Antibody Fv substitutions against a transcriptional regulator from Bacilli

The starting design was an antibody Fv lying across a largely helical face of its target, a transcriptional regulator from Bacilli, or possibly one domain of it.

Target: MILYKLGSIRTNNFNDPEIMKKIGSMWENVFNKYDIENANMYAVYEEYESDYKGDYTLSLYTTKEYDADTIEVSLNDMTLYRCENREEIPKVWAKIWEDEEQNIIERKYDRDFEQYNSDNTINILISTK

Starting design: VH: EVQLVESGGGLVQPGGSLRLSCAASGFRIRISGIHWVRQAPGKGLEWVAYIDVLDNDTDYADSVKGRFTISADTSKNTAYLQMNSLRAEDTAVYYCSRSFFFGMISASKFYWGQGTLVTVSS VL: DIQMTQSPSSLSASVGDRVTITCRASQAIRYLLAWYQQKPGKAPKLLIYAAKVLESGVPSRFSGSGSGTDFTLTISSLQPEDFATYYCQSDYGGITFGQGTKVEIK

Co-folded model of the target and the binder:
């Protein structure tokens, strides 16, 4: 599938005190600039420096066509973690990191996805070996 | 600059009702979580209610379920707490706060308003 | 249904002291913990989120540590402006606050 990049930030989970401002501003700018209320939206974690403790790029993508940079991706063969709502997103990421540390999954650290579903659930799709 | 301004507090008799407002500026509540947190005089902080405005998803503390209703009006960039069947134990300063649940560690980072006092007394 | 227990409930300290406050969660919450400072008549102020990440503009004398169930807020050298009440907060499966720790001048 082809995804169109709407916004991007560079950050670190544990060493960037501006992380929440960066994420919030990116979403606000994208929401203000693009007509995305009925669009399929993805948050994409990419350009990992190393593992989840390193720097990474967080980008917002949509399947709706725009004059924007694109990626072509397959979501096949990804490990699925489901969130019932947005409040669960941090809790599910903590589970993913525990599973990685316990060798339950082996992460590739190429691209990982948050897929926002129309029923307000979220799929976190982890690239695994 | 993010700002949250609470209003609508006051003196009310037990069994009465009040509606609190949380006016936001410097961000859009449409893509935010909005919480109400209260603090009784001389007591600690107690979470009361939550709304995810984008998904229209709400949750409440057990102590207020069925009596309080959280809502939002995105055209006014304002959240509300409708408080019905008020009791003496609801007496508190009520804060609204913003959270944002996007990203791996986007835990509830509370940006607080100044609070509004609700007194439930005969 | 996570319960947060702070210890101590209060303490007295002098300017320059090293102060530690602990917070225990009833179940593992990993790094999903924040620390707040509240002065009388004021709204709480975020100090630390994700257990150890210092909020922008917060002095480096504040630090957080821990993961799982046991967390610590440390003030390495207490300043006059640090006399306040401190709260931990979990957002693992719901929002809950500890009961608070009052830091008083000796």
């Amino acid at each position: 599938m082809i995804l169109y990049k709407l916004g991007s930030i560079r950050t670190n989970n544990f060493n960037d005190p501006e992380i929440m401002k960066k994420i919030g501003s990116m979403w606000e700018n994208v929401f203000n600039k693009y007509d995305i209320e009925n669009a399929n939206m993805y948050a994409v974690y990419e350009e990992y420096e190393s593992d989840y403790k390193g720097d990474y790029t967080l980008s917002l993508y949509t399947t709706k066509e725009y004059d924007a940079d694109t990626i072509e991706v397959s979501l096949n063969d990804m490990t699925l973690y489901r969130c019932e709502n947005r409040e669960e997103i941090p809790k599910v990421w903590a589970k993913i990191w525990e599973d990685e540390e316990q060798n339950i999954i082996e992460r590739k650290y190429d691209r990982d996805f948050e897929q926002y579903n129309s029923d307000n659930t979220i799929n976190i799709l982890i690239s695994t070996k | 600059e993010v700002q949250l301004v609470e209003s609508g507090g006051g003196l009310v008799q037990p069994g009465g009702s009040l509606r609190l407002s949380c006016a936001a500026s410097g961000f859009r509540i449409r893509i935010s979580g909005i919480h109400w947190v209260r603090q009784a005089p001389g007591k600690g902080l107690e979470w009361v209610a939550y709304i995810d405005v984008l998904d229209n998803d709400t949750d409440y503390a057990d102590s207020v379920k069925g009596r309080f209703t959280i809502s939002a009006d995105t055209s006014k960039n304002t959240a509300y707490l409708q408080m019905n069947s008020l009791r003496a134990e609801d007496t508190a300063v009520y804060y609204c706060s913003r959270s944002f649940f996007f990203g791996m560690i986007s835990a509830s980072k509370f940006y607080w308003g100044q609070g509004t006092l609700v007194t439930v007394s005969s | 249904d996570i319960q947060m227990t702070q210890s101590p409930s209060s303490l007295s300290a002098s300017v320059g002291d090293r102060v530690t406050i602990t917070c225990r969660a009833s179940q593992a919450i990993r790094y999903l913990l924040a620390w707040y400072q509240q002065k009388p008549g004021k709204a709480p102020k975020l100090l630390i989120y994700a257990a150890k990440v210092l909020e922008s503009g917060v002095p480096s004398r504040f630090s957080g540590s821990g993961s799982g169930t046991d967390f610590t807020l440390t003030i390495s050298s207490l300043q006059p402006e640090d006399f306040a009440t401190y709260y931990c907060q979990s957002d693992y499966g719901g929002i809950t606050f500890g009961q608070g720790t009052k830091v008083e001048i000796k």

Nothing was measured in a laboratory: every structure and outcome here was computed. Numbering is sequential along each chain, with H: and L: marking the binder's heavy and light chains; unprefixed residues are the target's.

CDR-H3 sat centrally, with H:Phe100 against Ile23, H:Phe102 against Trp27, and H:Met104 among Tyr45, Tyr56, Trp93 and Trp97. CDR-H1 leaned on Trp27, Glu28 and Phe31, while CDR-L1 followed the helix from Pro90 to Glu98. Salt bridges included H:Asp52 to Arg86 and L:Arg30 to Glu98.

Step 1. When H:F27Y/H:F102Y/L:G94I was modeled, the complex was essentially unaffected, and the starting design remained the current lead. H:Tyr102 rested on Trp27 and Arg86 as phenylalanine had, so its hydroxyl apparently added little. H:Tyr27 still only grazed Glu28, and L:Ile94 lost glycine's marginal contact with Glu87.

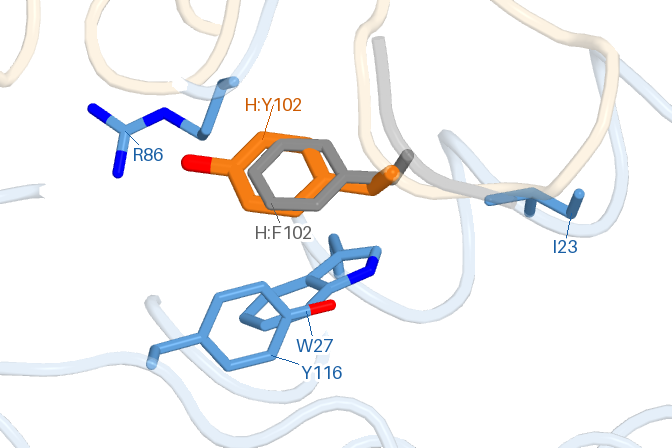
H:F102Y, with the old side chain gray, the new one orange, and target residues Ile23, Trp27, Arg86 and Tyr116 blue. Here and below, any dashes link polar atoms that lie close in one sampled model; the discussion ignores those that don't recur across predictions.

Step 2. With H:R28Y/H:L54Q/H:M104F, predicted binding went down. H:Phe104 gave up methionine's four aromatic partners and its backbone hydrogen bond to Tyr45, merely brushing Pro90. A broad, rigid ring probably fitted that pocket poorly. H:Tyr28 settled on Glu28, but H:Ile31 and H:Arg98 lost their contacts there, and H:Gln54 hardly engaged.

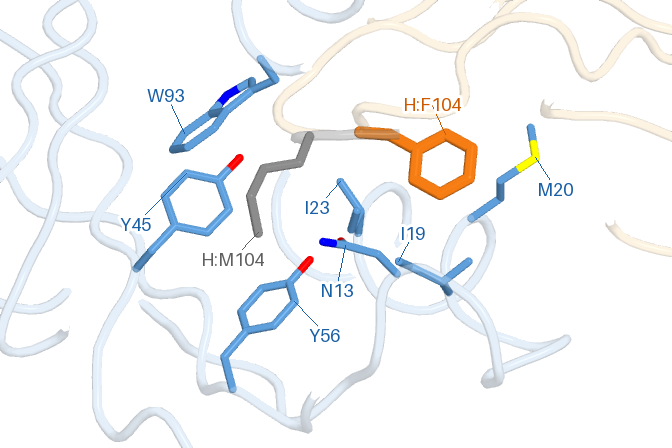
H:M104F, shown with Tyr45, Tyr56 and Trp93.

Step 3. The H:L54F/H:F101Y/H:I105L variant was predicted to bind better and became the current lead. Where leucine had skimmed Arg86, H:Phe54 pressed against Trp27, Phe31 and Arg86, all natural partners for an aromatic ring. H:Tyr101 added Pro90 and a backbone hydrogen bond to Arg86, while H:Leu105 traded Ile19 for Phe14. Together these gains seemingly outweighed two lost salt bridges, H:Asp55 to Arg86 and H:Arg98 to Glu28.

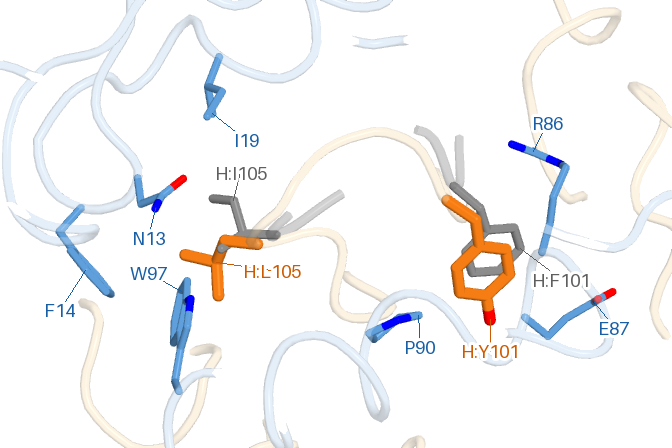
H:F101Y/H:I105L, shown with Asn13, Phe14, Arg86, Pro90 and Trp97.

Step 4. Following H:I31Y/H:R98S/L:R30G, the target was expected to be bound far worse than by the current lead. L:Gly30 surrendered arginine's salt bridge to Glu98 and its packing along that helix, a plausible cost. H:Tyr31 hydrogen-bonded to Glu28 but left Gly24, and H:Phe54 came off Trp27. H:Ser98 lost only a faint contact with Met20.

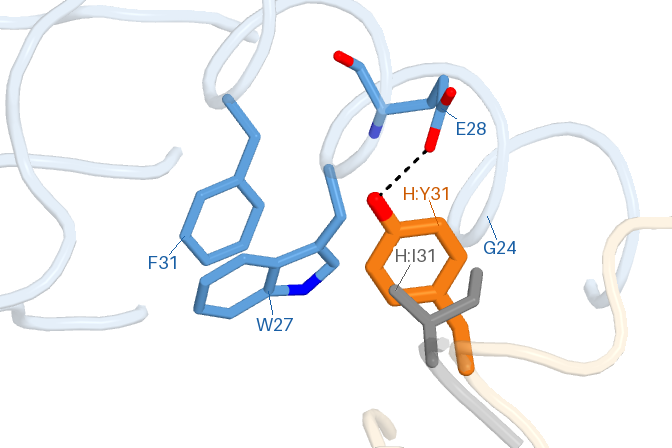
H:I31Y, shown with Gly24, Trp27, Glu28 and Phe31.

Step 5. When H:F100E/H:Y101H/H:F102L was modeled, the complex was strongly destabilized. H:Glu100 kept Met20 but lost Ile23 and Gly24, placing a charge against a nonpolar patch. H:His101 retained only Glu87, and H:Leu102 exchanged Arg86 and Tyr116 for Ile23. The three original rings had apparently tied two helices together, though their individual contributions could not be separated.

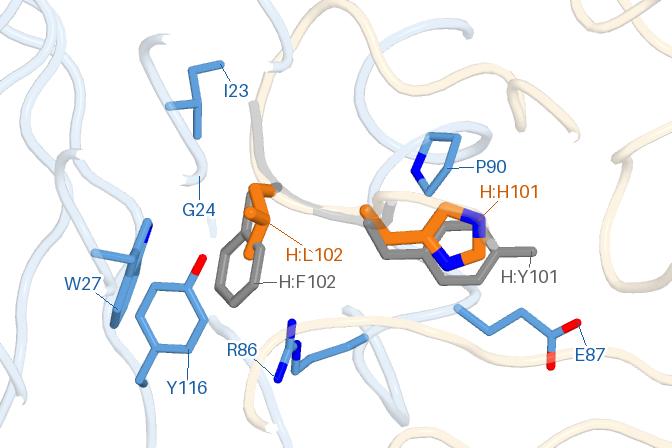
H:Y101H/H:F102L, shown with Ile23, Trp27, Arg86 and Glu87.

Step 6. With H:D57S/H:M104P/L:V53K, predicted binding went up, and this became the current lead. H:Ser57 removed a negative charge near Glu87, and L:Lys53 reached far enough to hydrogen-bond to the backbone of Phe14. Compact H:Pro104 kept Trp93 and Trp97 but lost Tyr45 and Tyr56. Proline stacks well on tryptophan and may have stiffened the loop, although the gain could have come from the other substitutions.

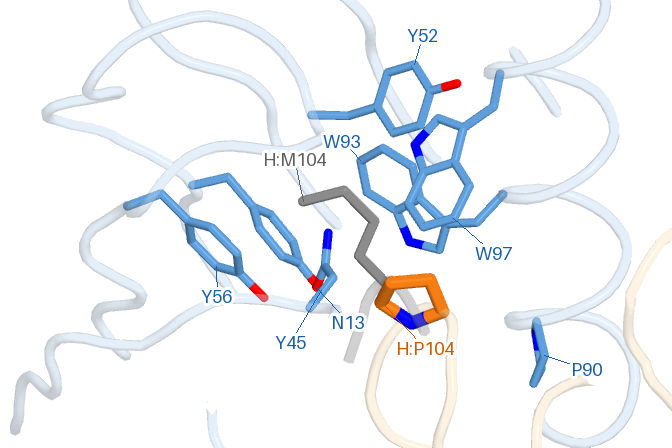
H:M104P, shown with Tyr45, Tyr56, Trp93 and Trp97.

Step 7. The H:S32N/H:G103S/L:Y92F variant was predicted to bind worse than the current lead. H:Gly103 had lightly touched Tyr45, Trp93 and Glu114; serine lay toward Ile19 and Ile23 instead. H:Tyr101 lost its backbone hydrogen bond to Arg86 and H:Phe102 left Ile23, suggesting that even a small side chain displaced the loop. H:Asn32 and L:Phe92 preserved their predecessors' contacts.

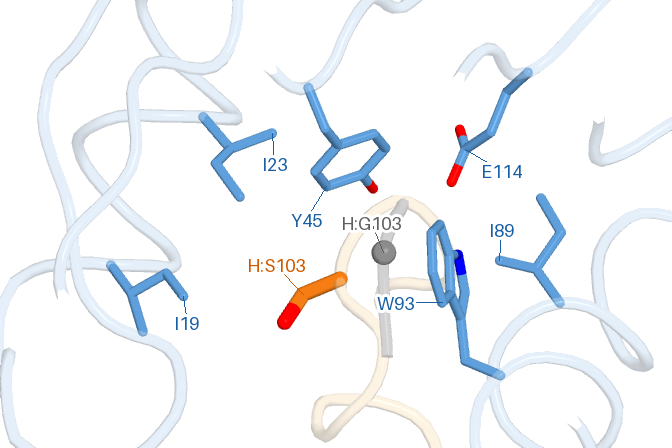
H:G103S, shown with Ile19, Ile23, Tyr45 and Trp93.

Step 8. Following H:F100E/H:F102L/H:P104M, the target was expected to be bound much more weakly. H:Met104 regained Tyr45 and Tyr56, but H:Glu100 again shed Ile23 and Gly24, and H:Leu102 again left Arg86. H:Arg30 and H:Phe54 also lost hydrogen bonds to Asn38. With H:Tyr101 retained this time, suspicion fell on the two substitutions shared with step 5.

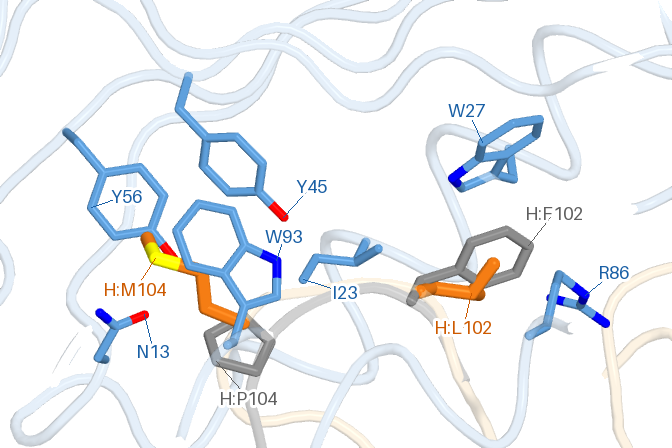
H:F102L/H:P104M, shown with Trp27, Tyr45, Arg86 and Trp93.

Step 9. When H:F100W/H:L105F/L:G94D was modeled, the complex was destabilized. Despite its size, H:Trp100 held only Met20, losing Ile23 and Gly24, so shape probably mattered there as well as hydrophobicity. H:Phe105 added Ile19, but H:Tyr101 lost its backbone hydrogen bond to Arg86. L:Asp94 found no lasting partner.

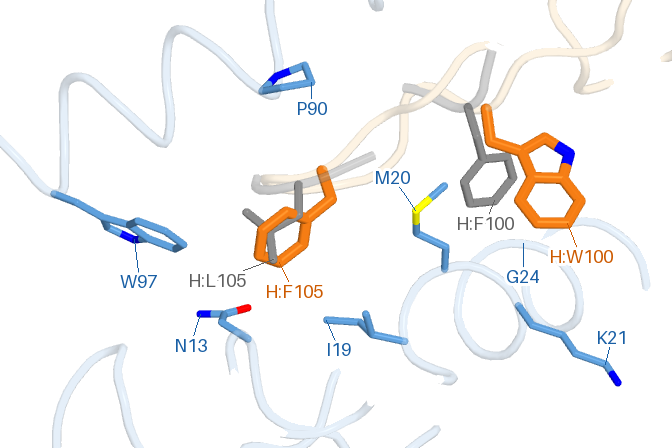
H:F100W/H:L105F, shown with Asn13, Ile19, Met20 and Gly24.

Step 10. With L:K53D/L:Y92G/L:G93D, predicted binding fell. L:Asp53 could not donate lysine's hydrogen bond to the Phe14 backbone. L:Gly92 made a backbone hydrogen bond to Lys91 but had no ring to lay against it, and L:Leu32 left Pro90. L:Asp93 put a carboxylate where glycine had approached Glu87 and Glu88, which may have been unfavorable.

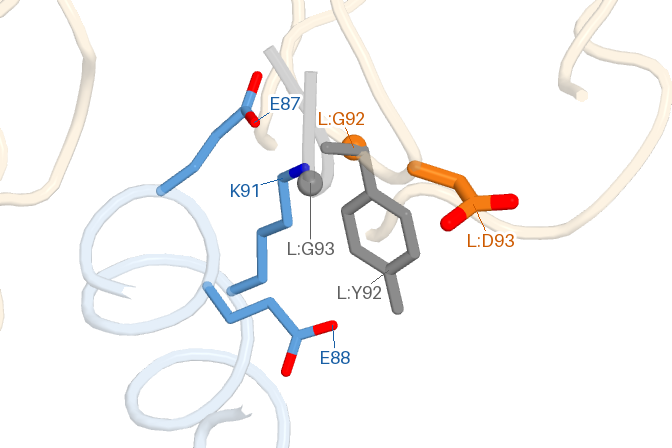
L:Y92G/L:G93D, shown with Glu87, Glu88 and Lys91.

Step 11. The H:F54W/L:E55L/L:Y92W variant was computed to bind better and became the current lead. L:Leu55 gave Met20 a hydrophobic partner where glutamate had made no stable contact. H:Trp54 kept Trp27, Phe31, Asn38, Arg86 and Tyr116, and L:Trp92 kept Lys91; the larger rings perhaps covered these more fully. In CDR-H3, H:Pro104 gained Tyr45, H:Leu105 gained Ile19 and H:Ser106 gained Pro90, although H:Phe100 left Gly24.

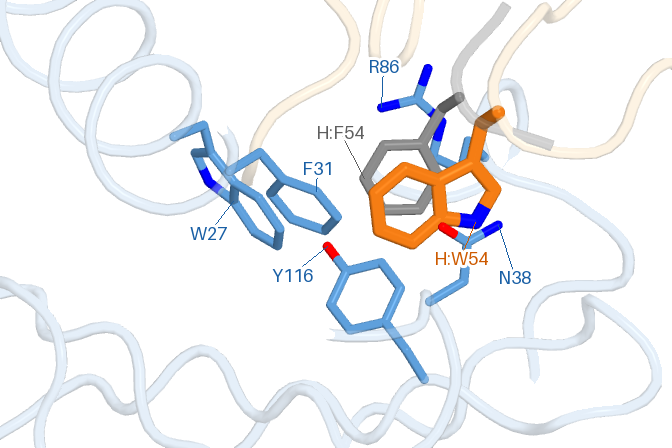
H:F54W, shown with Trp27, Phe31, Asn38, Arg86 and Tyr116.

Step 12. Following H:R98Y/H:Y101H/L:Y31W, the target was expected to be bound far worse than by the current lead. H:Arg98 had by then recovered its salt bridge to Glu28, which neutral tyrosine could not replace. The smaller H:His101 lost Pro90, while H:Arg30 and H:Trp54 lost their hydrogen bonds to Asn38. L:Trp31 kept Ala94 and Trp97, so its contacts offered no explanation.

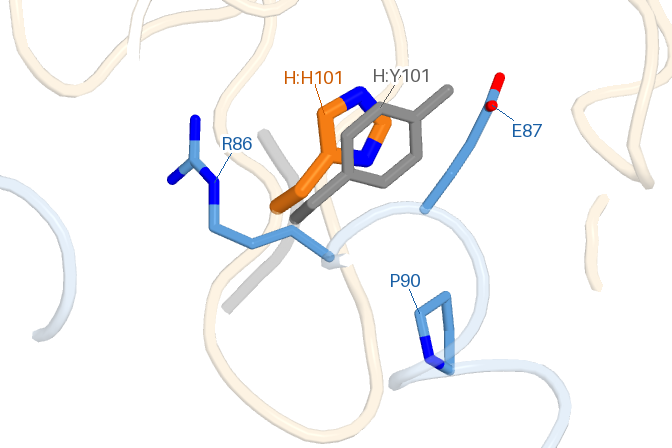
H:Y101H, shown with Arg86, Glu87 and Pro90.

Step 13. When H:F100V/H:P104Q/L:R30S was modeled, the complex was severely destabilized. H:Val100 seemed too short to reach Met20 and Ile23, and L:Ser30 forfeited the Glu98 salt bridge, echoing step 4. H:Gln104 kept proline's three aromatic partners and added a hydrogen bond to Asn13, making it the less obvious culprit.

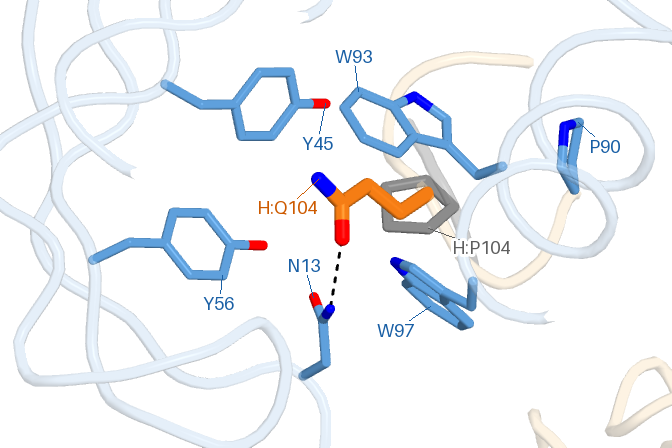
H:P104Q, shown with Asn13, Tyr45, Trp93 and Trp97.

Step 14. With H:W54D/H:S106G/L:Y31N, predicted binding dropped sharply. H:Asp54 formed a salt bridge to Arg86 but abandoned Trp27, Phe31, Asn38 and Tyr116. L:Asn31 lost Ala94 and Trp97, and H:Gly106 loosened from Pro90. One new charge pair apparently could not repay so much lost packing.

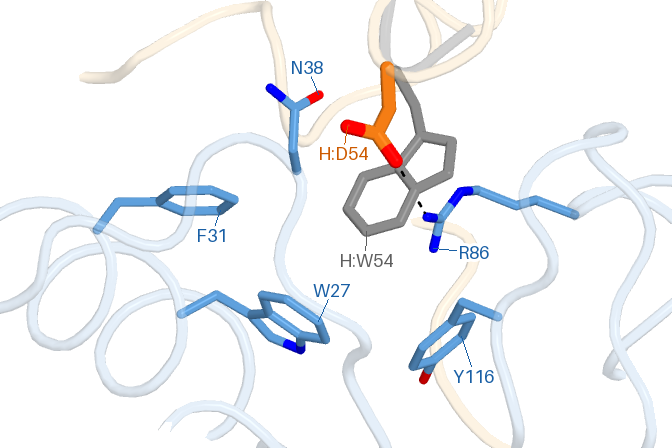
H:W54D, shown with Trp27, Phe31, Asn38, Arg86 and Tyr116.

The best design was that of step 11, which also carried the substitutions of steps 3 and 6. It was predicted to bind far better than the start, with a confidently modeled interface.

Final design: VH: EVQLVESGGGLVQPGGSLRLSCAASGFRIRISGIHWVRQAPGKGLEWVAYIDVWDNSTDYADSVKGRFTISADTSKNTAYLQMNSLRAEDTAVYYCSRSFYFGPLSASKFYWGQGTLVTVSS VL: DIQMTQSPSSLSASVGDRVTITCRASQAIRYLLAWYQQKPGKAPKLLIYAAKKLLSGVPSRFSGSGSGTDFTLTISSLQPEDFATYYCQSDWGGITFGQGTKVEIK

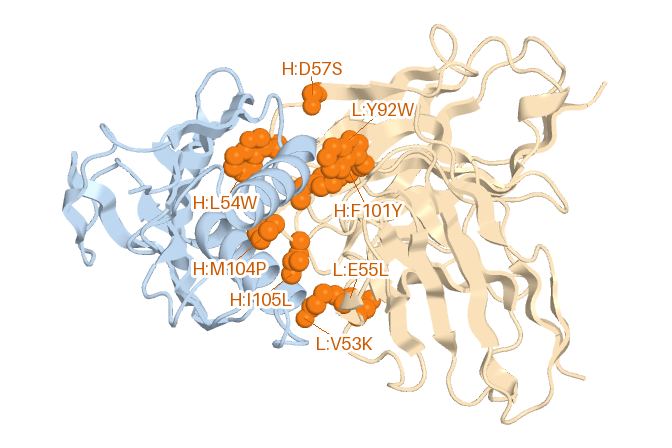
The final complex, with the target pale blue, the binder pale orange, and side chains differing from the start as orange spheres.

The predictions favored broad nonpolar packing flanked by salt bridges, although substitutions always came in threes, so individual preferences remain inferences. At the center they favored H:Phe100 on Met20 and Ile23, H:Tyr101 across Arg86, Glu87 and Pro90, and phenylalanine or tyrosine at H:102 on Trp27. Glycine suited H:103, and proline or methionine at H:104 fitted against Trp93 and Trp97.

Around that core, they favored a large aromatic at H:54, rings at L:31 and L:92, leucine at L:55 for Met20, and lysine at L:53 to reach the target's backbone. The charge pairs worth keeping were L:Arg30 with Glu98, H:Arg98 with Glu28 and presumably H:Asp52 with Arg86, which was never varied.

They disfavored designs that replaced H:Phe100 with a charged, smaller or bulkier residue, put histidine at H:101 or leucine at H:102, or introduced serine at H:103 or phenylalanine at H:104. The same held for removing either of those arginines, or trading interface rings for small or acidic residues, even when a new polar bond appeared.